Designing a helical minibinder against hemerythrin

The target is hemerythrin from Pseudomonadota, named for a family of helical proteins that typically hold a pair of iron atoms. The site is a largely helical surface, with an acid-rich stretch at one end and a more hydrophobic patch at the other. All structures and outcomes here are computed rather than measured, with each mutation judged by how a predicted model of the interface ranks.

Target sequence: MPGTRAATHKTTTRSRSRKEKENDPIALLEADHREVEKMFKEFEKKKEKDRDAAIELVGRILTELTVHTQIEEEIFYPTMRESGGDKMTDLLDEAEVEHASAKDLIAQISSMSPDEDLYDAKVTVLGEYVKHHVKEEEGEIFPKAKKAGVDMEELGNMLARRKEELMQEMGDGEASS

Starting binder: MTRKEIKEYALEKSKELIDNADKIIKEAMDAGLTEEEAIAAYVEAHVGIFILLRKLLKYLKKQ

Here is the predicted structure of the unmutated complex.
């Protein structure tokens, strides 16, 4: 393979421990969607069976959603607004309202004691909102994003870097934003 | 109506539903729905706001 020699011109250290190929912004966002969907399913299984684990899982769900919506609003959506046509603008306007709704519900759940009457119900509602939002993103926004003519590798790198930063800030137990 | 006003309208309606979520879900259960049915109805109402937003944005584009 002729390309092997070209790889040695640059720093060729390969990330062997990475399962995340974050040159692709769509793959990164879709991976977030799959992880969150798994966590909601696991919550439904554990909520009456292992209460401490279920409560901890809600904390992880809220963190993941907060970070995910943040990188979309800071980086992905503005990039798509600049490159997209009128149909993309409409889709992003809807997505931003959906994000605002999810963030309001996240704030409610975060302020509740897990002993409160409708805590589990609100987590289930949030899961349904996420399902709706993901369906719209993957069915309409992402296909158009692939055709937007944006440097997808750079966009993916920006999203991955920002996600890592936000996760570190929130993993320290203090959200500055 | 401008695009900004349409978005603000949808945000206001969504926030109203979220601020009243406990009341709406409890009232639905008091009326005889199971919790699962009440949650589904509440979610459907909220999704209806998103659908309305999409329709209003399309209508504005054809002005």
């Amino acid at each position: 393979m002729p390309g092997t020699r070209a790889a040695t011109h640059k720093t060729t250290t390969r990330s062997r421990s990475r399962k995340e190929k974050e040159n692709d912004p769509i793959a990164l966002l879709e991976a977030d969607h799959r992880e969150v969907e798994k966590m909601f399913k696991e919550f439904e299984k554990k909520k009456e069976k292992d209460r401490d684990a279920a409560i901890e899982l809600v904390g992880r769900i809220l963190t993941e959603l907060t970070v995910h919506t943040q990188i979309e609003e800071e980086i992905f959506y503005p990039t798509m607004r600049e490159s997209g046509g009128d149909k993309m603008t409409d889709l992003l306007d809807e997505a931003e309202v959906e994000h605002a709704s999810a963030k309001d519900l996240i704030a409610q759940i975060s302020s509740m004691s897990p002993d409160e009457d409708l805590y589990d119900a609100k987590v289930t509602v949030l899961g349904e909102y996420v399902k709706h939002h993901v369906k719209e993103e993957e069915g309409e926004i992402f296909p158009k994003a692939k055709k937007a003519g944006v440097d997808m590798e750079e966009l993916g790198n920006m999203l991955a870097r920002r996600k890592e930063e936000l996760m570190q800030e929130m993993g320290d137990g203090e959200a500055s934003s | 109506m401008t695009r900004k006003e349409i978005k603000e309208y949808a945000l206001e309606k969504s926030k109203e539903l979220i601020d009243n979520a406990d009341k709406i879900i409890k009232e639905a259960m008091d009326a005889g729905l199971t919790e699962e049915e009440a949650i589904a109805a509440y979610v459907e109402a909220h999704v209806g706001i998103f659908i309305l937003l999409r329709k209003l944005l399309k209508y504005l584009k054809k002005q």

The binder lays two helices across the site. Its Arg3, Lys7, Arg54 and Lys61 pair with the target's Asp90, Asp93, Glu94, Glu96 and Glu136. In the middle, binder Leu11, Phe50 and Leu53 gather around target Val97, while at the far end binder Ile25, Ile39, Tyr42 and Val43 cover the patch around target Leu118 and Val125. This design is the first running best, and each mutant is made from, and compared with, the running best of the moment.

The first mutant, R3K, ranks far lower. Arg3, on the binder's first helix, forms salt bridges with target Asp90 and Asp93, whereas lysine keeps only Asp90. Binder Lys7 also loses target Glu96, and binder Ile39 leaves target Thr124 and Val125. Arginine's broad guanidinium group may span neighbouring carboxylates more easily, at least in this background.

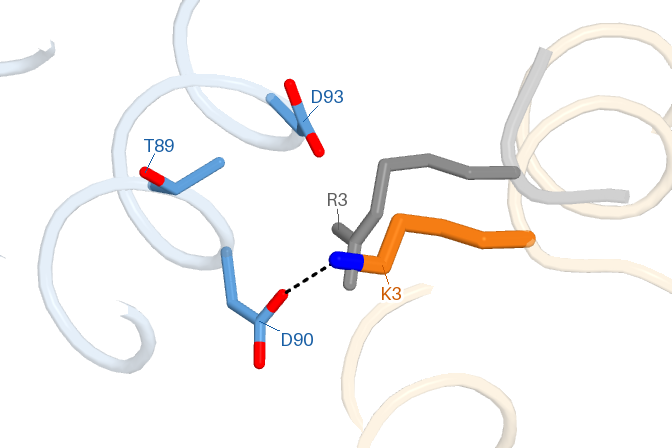
R3K beside target Thr89, Asp90 and Asp93, with the old side chain gray, the new one orange and target residues blue. Throughout, dashed lines are the polar contacts of just the one model drawn; the text counts only contacts that most of the models share.

R3H/R54P also ranks far lower, and the model cannot place it reliably. The two arginines had linked the binder to target Asp90, Asp93, Glu94 and Glu136. Histidine is shorter and mostly uncharged, and proline removes a charge while probably disturbing the second helix. Either could be responsible.

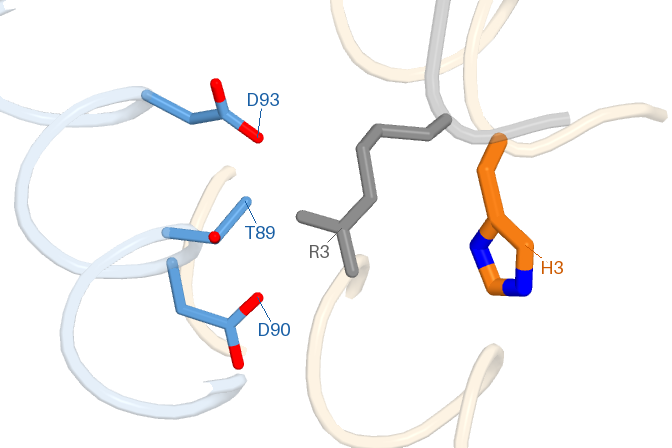
R3H near target Thr89, Asp90 and Asp93, with the mutant laid onto the earlier design's pose.

With L57A, the design ranks far lower. Leu57, late in the second helix, rests against target Asp90, which alanine hardly reaches. Binder Lys61 also loses its packing on target Asp86, and small gains along the first helix do not compensate. Leucine's bulk seems to matter even opposite an acid.

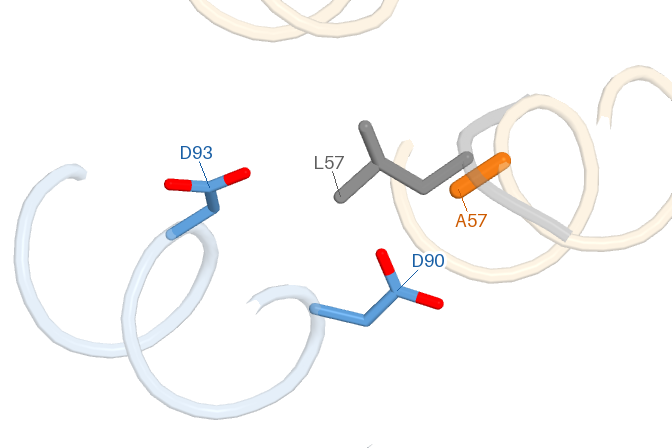
L57A with target Asp90 and Asp93.

K15L/V43I ranks far lower and yields no dependable pose. Lys15, on the first helix, only grazes target Asp104, while Val43, on the second, sits against target Val125 and Glu128. An extra methyl group might crowd that spot, but losing a positive charge near an acid could hurt too, and this mutant cannot separate the two.

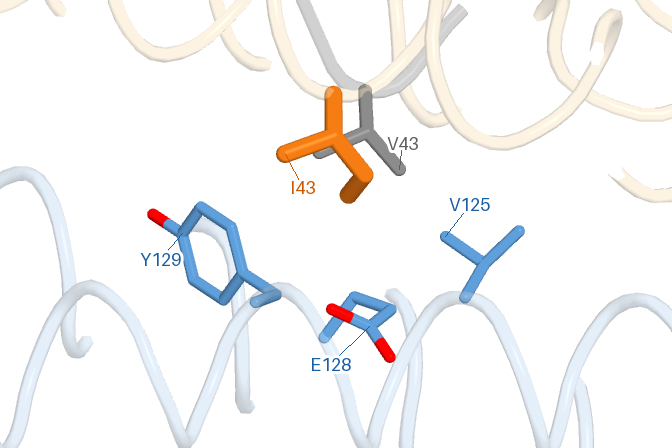
V43I with target Val125, Glu128 and Tyr129.

E35L/V43L comes out far lower as well. Binder residue 35 merely brushes target Leu118 and Ala121, whether it is glutamate or leucine. Leu43 keeps valine's partners and reaches target Tyr129, but binder Val47, a turn along, loses target His132. Both enlargements at position 43 are consistent with limited room, although neither is tested alone.

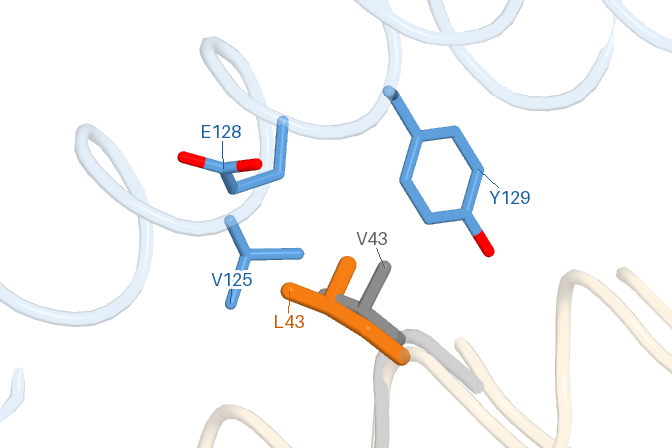
V43L with target Val125, Glu128 and Tyr129.

D19M ranks about level with the running best. Aspartate and methionine alike make only glancing contact with target Gln108, suggesting that this first-helix position is peripheral. The hydrogen bond from binder His46 to target Ser101 disappears without evident cost.

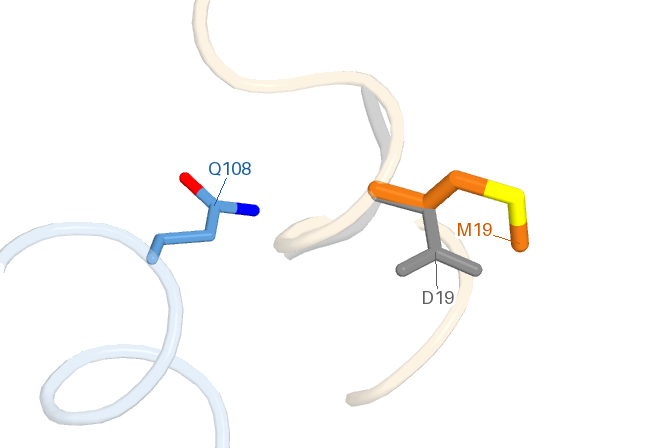
D19M beside target Gln108.

For L11Y/L53I, the ranking is far lower. Both leucines lie against target Val97, one from each helix. Tyr11 reaches instead to target Ala100 and Asp104, hydrogen bonding to the latter, and Ile53 keeps only target Glu94. The bond between His46 and target Ser101 goes too. Uncovering the hydrophobic Val97 is a plausible cause, though the blame cannot be assigned to either mutation.

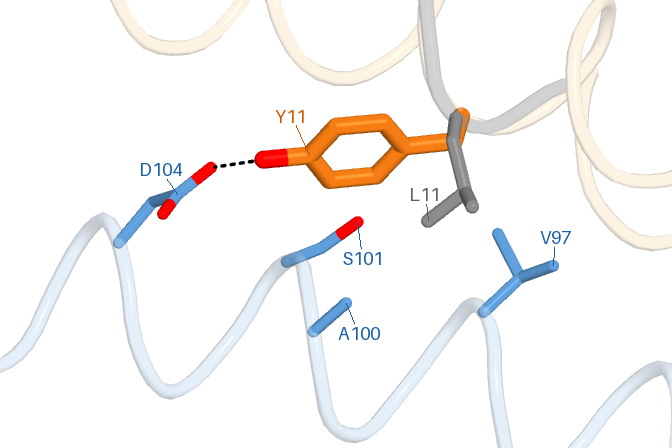
L11Y with target Val97, Ala100, Ser101 and Asp104.

M29D ranks far lower. Met29, near the end of the first helix, just skims target Leu118, and aspartate has no consistent partner. Yet the whole pose moves: binder Arg3 abandons target Asp90 and Asp93 and, along with binder Lys7, pairs with target Glu94. So faint an original contact does not explain this. Methionine may support the binder's own fold, or a negative charge may be unwelcome near the target's Asp117 and Leu118.

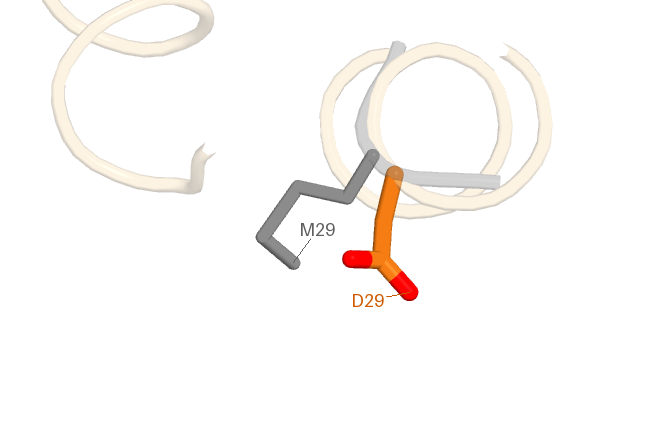
M29D, with the old binder laid onto the new pose and no target residue close enough to be drawn.

F50K ranks lower. Phe50, in the middle of the second helix, lies across target Val97, Glu98 and His132. Lysine gains salt bridges to Glu98 and target Glu136 but gives up Val97 and His132, and His46 again loses target Ser101. Exposed charge pairs are apparently a poor trade for a broad ring that shields the centre of the site from water.

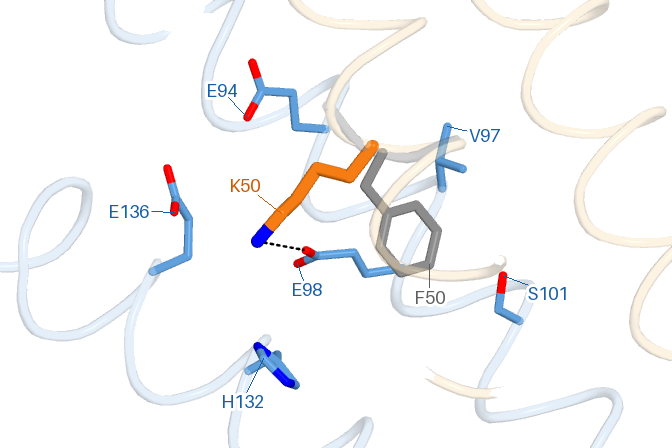
F50K with target Glu94, Val97, Glu98, Ser101, His132 and Glu136.

I18V ranks higher and becomes the running best. Ile18, midway along the first helix, touches target Ser101 and Asp104 and has a backbone-mediated hydrogen bond with target Gln108. Valine retains Asp104 and that bond but no longer touches Ser101, while binder Arg3 picks up target Thr89. The smaller side chain may let the helix settle more comfortably, though the contacts alone do not establish why it helps.

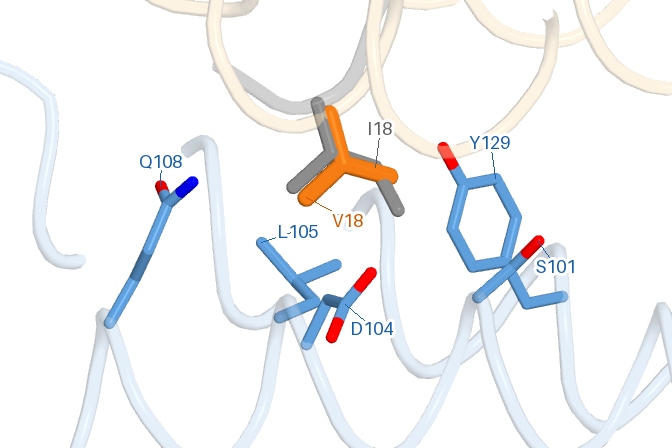
I18V with target Ser101, Asp104, Leu105, Gln108 and Tyr129.

Adding K61R, the design ranks higher again, so the running best now carries I18V/K61R. At the end of the second helix, Lys61 packs against target Asp86 and forms a salt bridge with target Asp90. Arginine preserves both and extends to target Lys87, and binder Arg54 adds packing against target Glu94. The larger, flat head group probably covers this edge better while supplying the same charge.

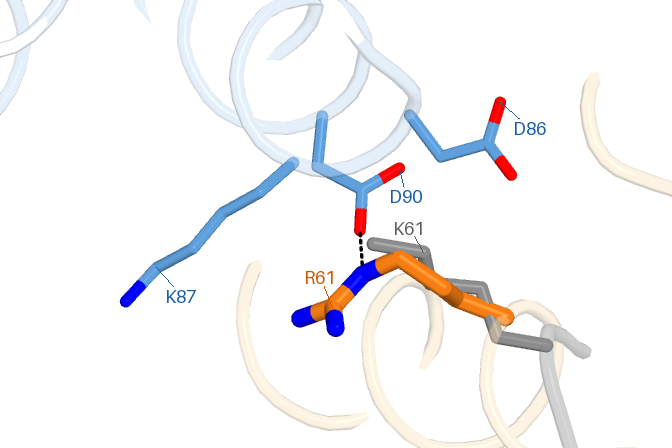
K61R with target Asp86, Lys87 and Asp90.

L57K ranks far lower. Lysine keeps leucine's contact with target Asp90 and adds salt bridges to it and to target Asp93, which looks attractive. However, binder Arg3 loses Asp93, Arg61 loses target Asp86, and binder Asp19 comes close to the like-charged target Asp104. The new charge may compete for acids that already have partners. Taken with L57A, this suggests that position 57 needs uncharged bulk.

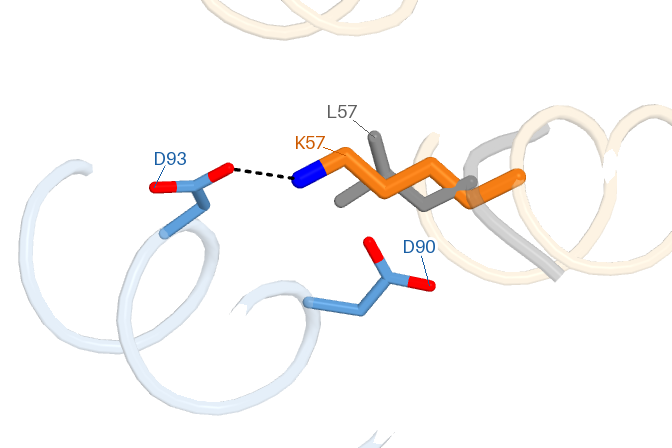
L57K with target Asp90 and Asp93.

R3K/A21I ranks higher, and both mutations join the running best. Ala21, on the first helix, scarcely reaches target Lys122, whereas isoleucine packs against both Lys122 and target Val125. Lys3 again holds target Asp90 without Asp93, and binder Lys7 gains target Val97. Since R3K alone fared badly in the starting design, better filling by Ile21 is the tempting explanation. But A21I is never tested alone and the background has changed, so the gain belongs to the pair.

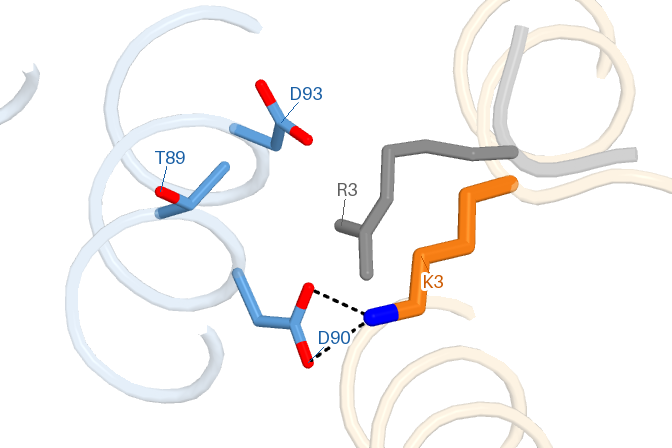
R3K with target Thr89, Asp90 and Asp93.

K26M leaves the ranking essentially unchanged and is not kept. Lys26, late in the first helix, pairs with target Asp117 and leans on target Leu118, both in a loop. Methionine keeps only the Leu118 contact. The salt bridge at this rim seems dispensable, or else the more hydrophobic side chain offsets its loss.

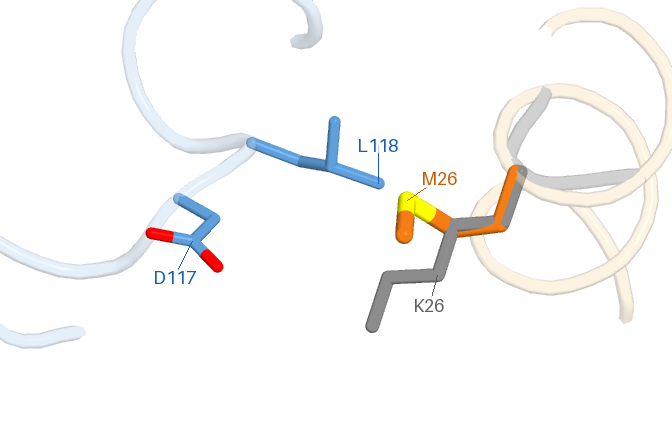
K26M with target Asp117 and Leu118.

I51Y ranks about the same and is likewise left behind. Neither isoleucine nor tyrosine at this second-helix position maintains a contact with the target, which probably explains why the larger ring makes so little difference.

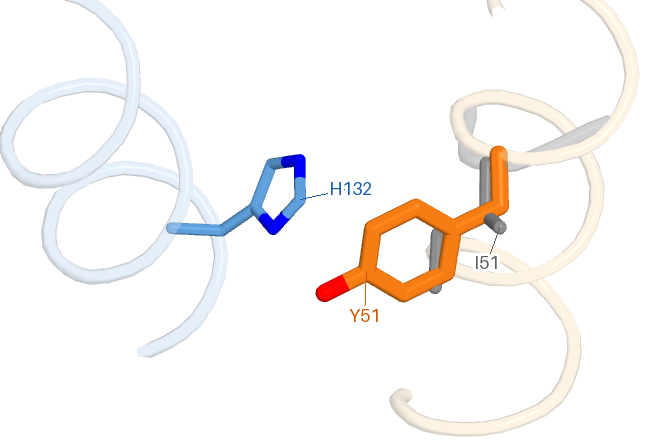
I51Y near target His132.

With I21K, the design ranks far lower and no longer has a trustworthy pose. Ile21 had been lying against target Val125 and Lys122. A lysine there would bring a charge to a hydrophobic spot, right beside another positive charge, which is a likely reason for the result.

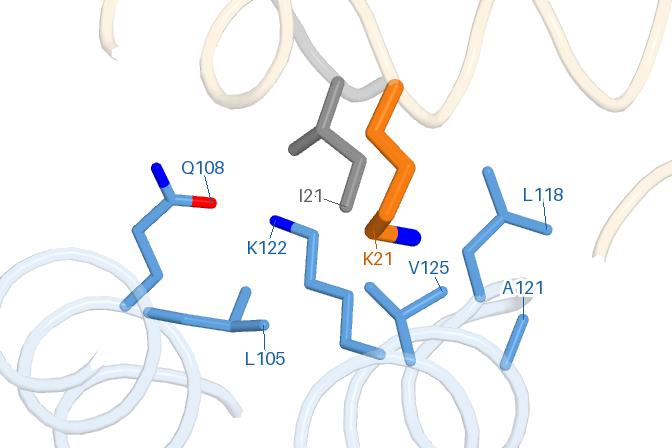
I21K with target Leu105, Gln108, Leu118, Ala121, Lys122 and Val125.

The best design overall is therefore R3K/I18V/A21I/K61R. It ranks far higher than the start, and its interface is predicted with confidence.

Final binder: MTKKEIKEYALEKSKELVDNIDKIIKEAMDAGLTEEEAIAAYVEAHVGIFILLRKLLKYLRKQ

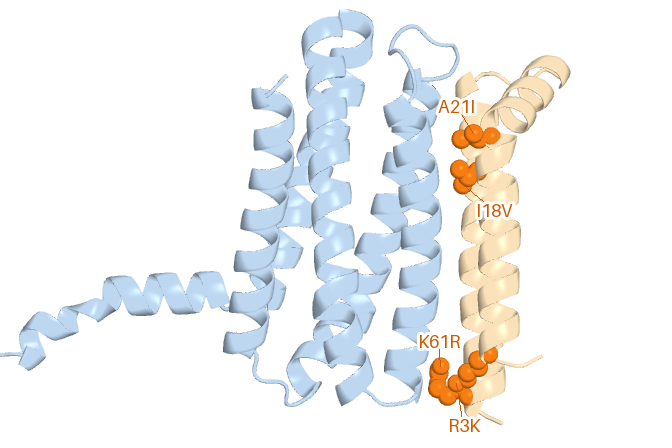
The final complex, with the target pale blue, the binder pale orange and side chains that differ from the start as orange spheres.

For this target, the predictions favor a closely fitted hydrophobic centre. Binder Leu11, Phe50 and Leu53 cover target Val97, with the aromatic ring at 50 also reaching target His132. Around target Val125, they favor a nonpolar side chain such as isoleucine at binder position 21, alongside Tyr42 and probably a compact Val43. Valine is preferred to isoleucine at 18. Binder Tyr42 and His46 also hydrogen bond to target Tyr129, although neither position was varied.

At the acidic end, the predictions favor positive side chains at binder positions 3, 7, 54 and 61, with uncharged Leu57 among them. Arginine does better than lysine at 61, while lysine at 3 is tolerated only in the later combination. Positions 19, 26 and 51 accept the substitutions tried. The changes to avoid are lysine at 21, 50 or 57, alanine at 57, aspartate at 29 and, less certainly, extra bulk at 43 or anything that uncovers target Val97. On this surface, new salt bridges do not make up for lost packing or displaced partners in the predicted complex.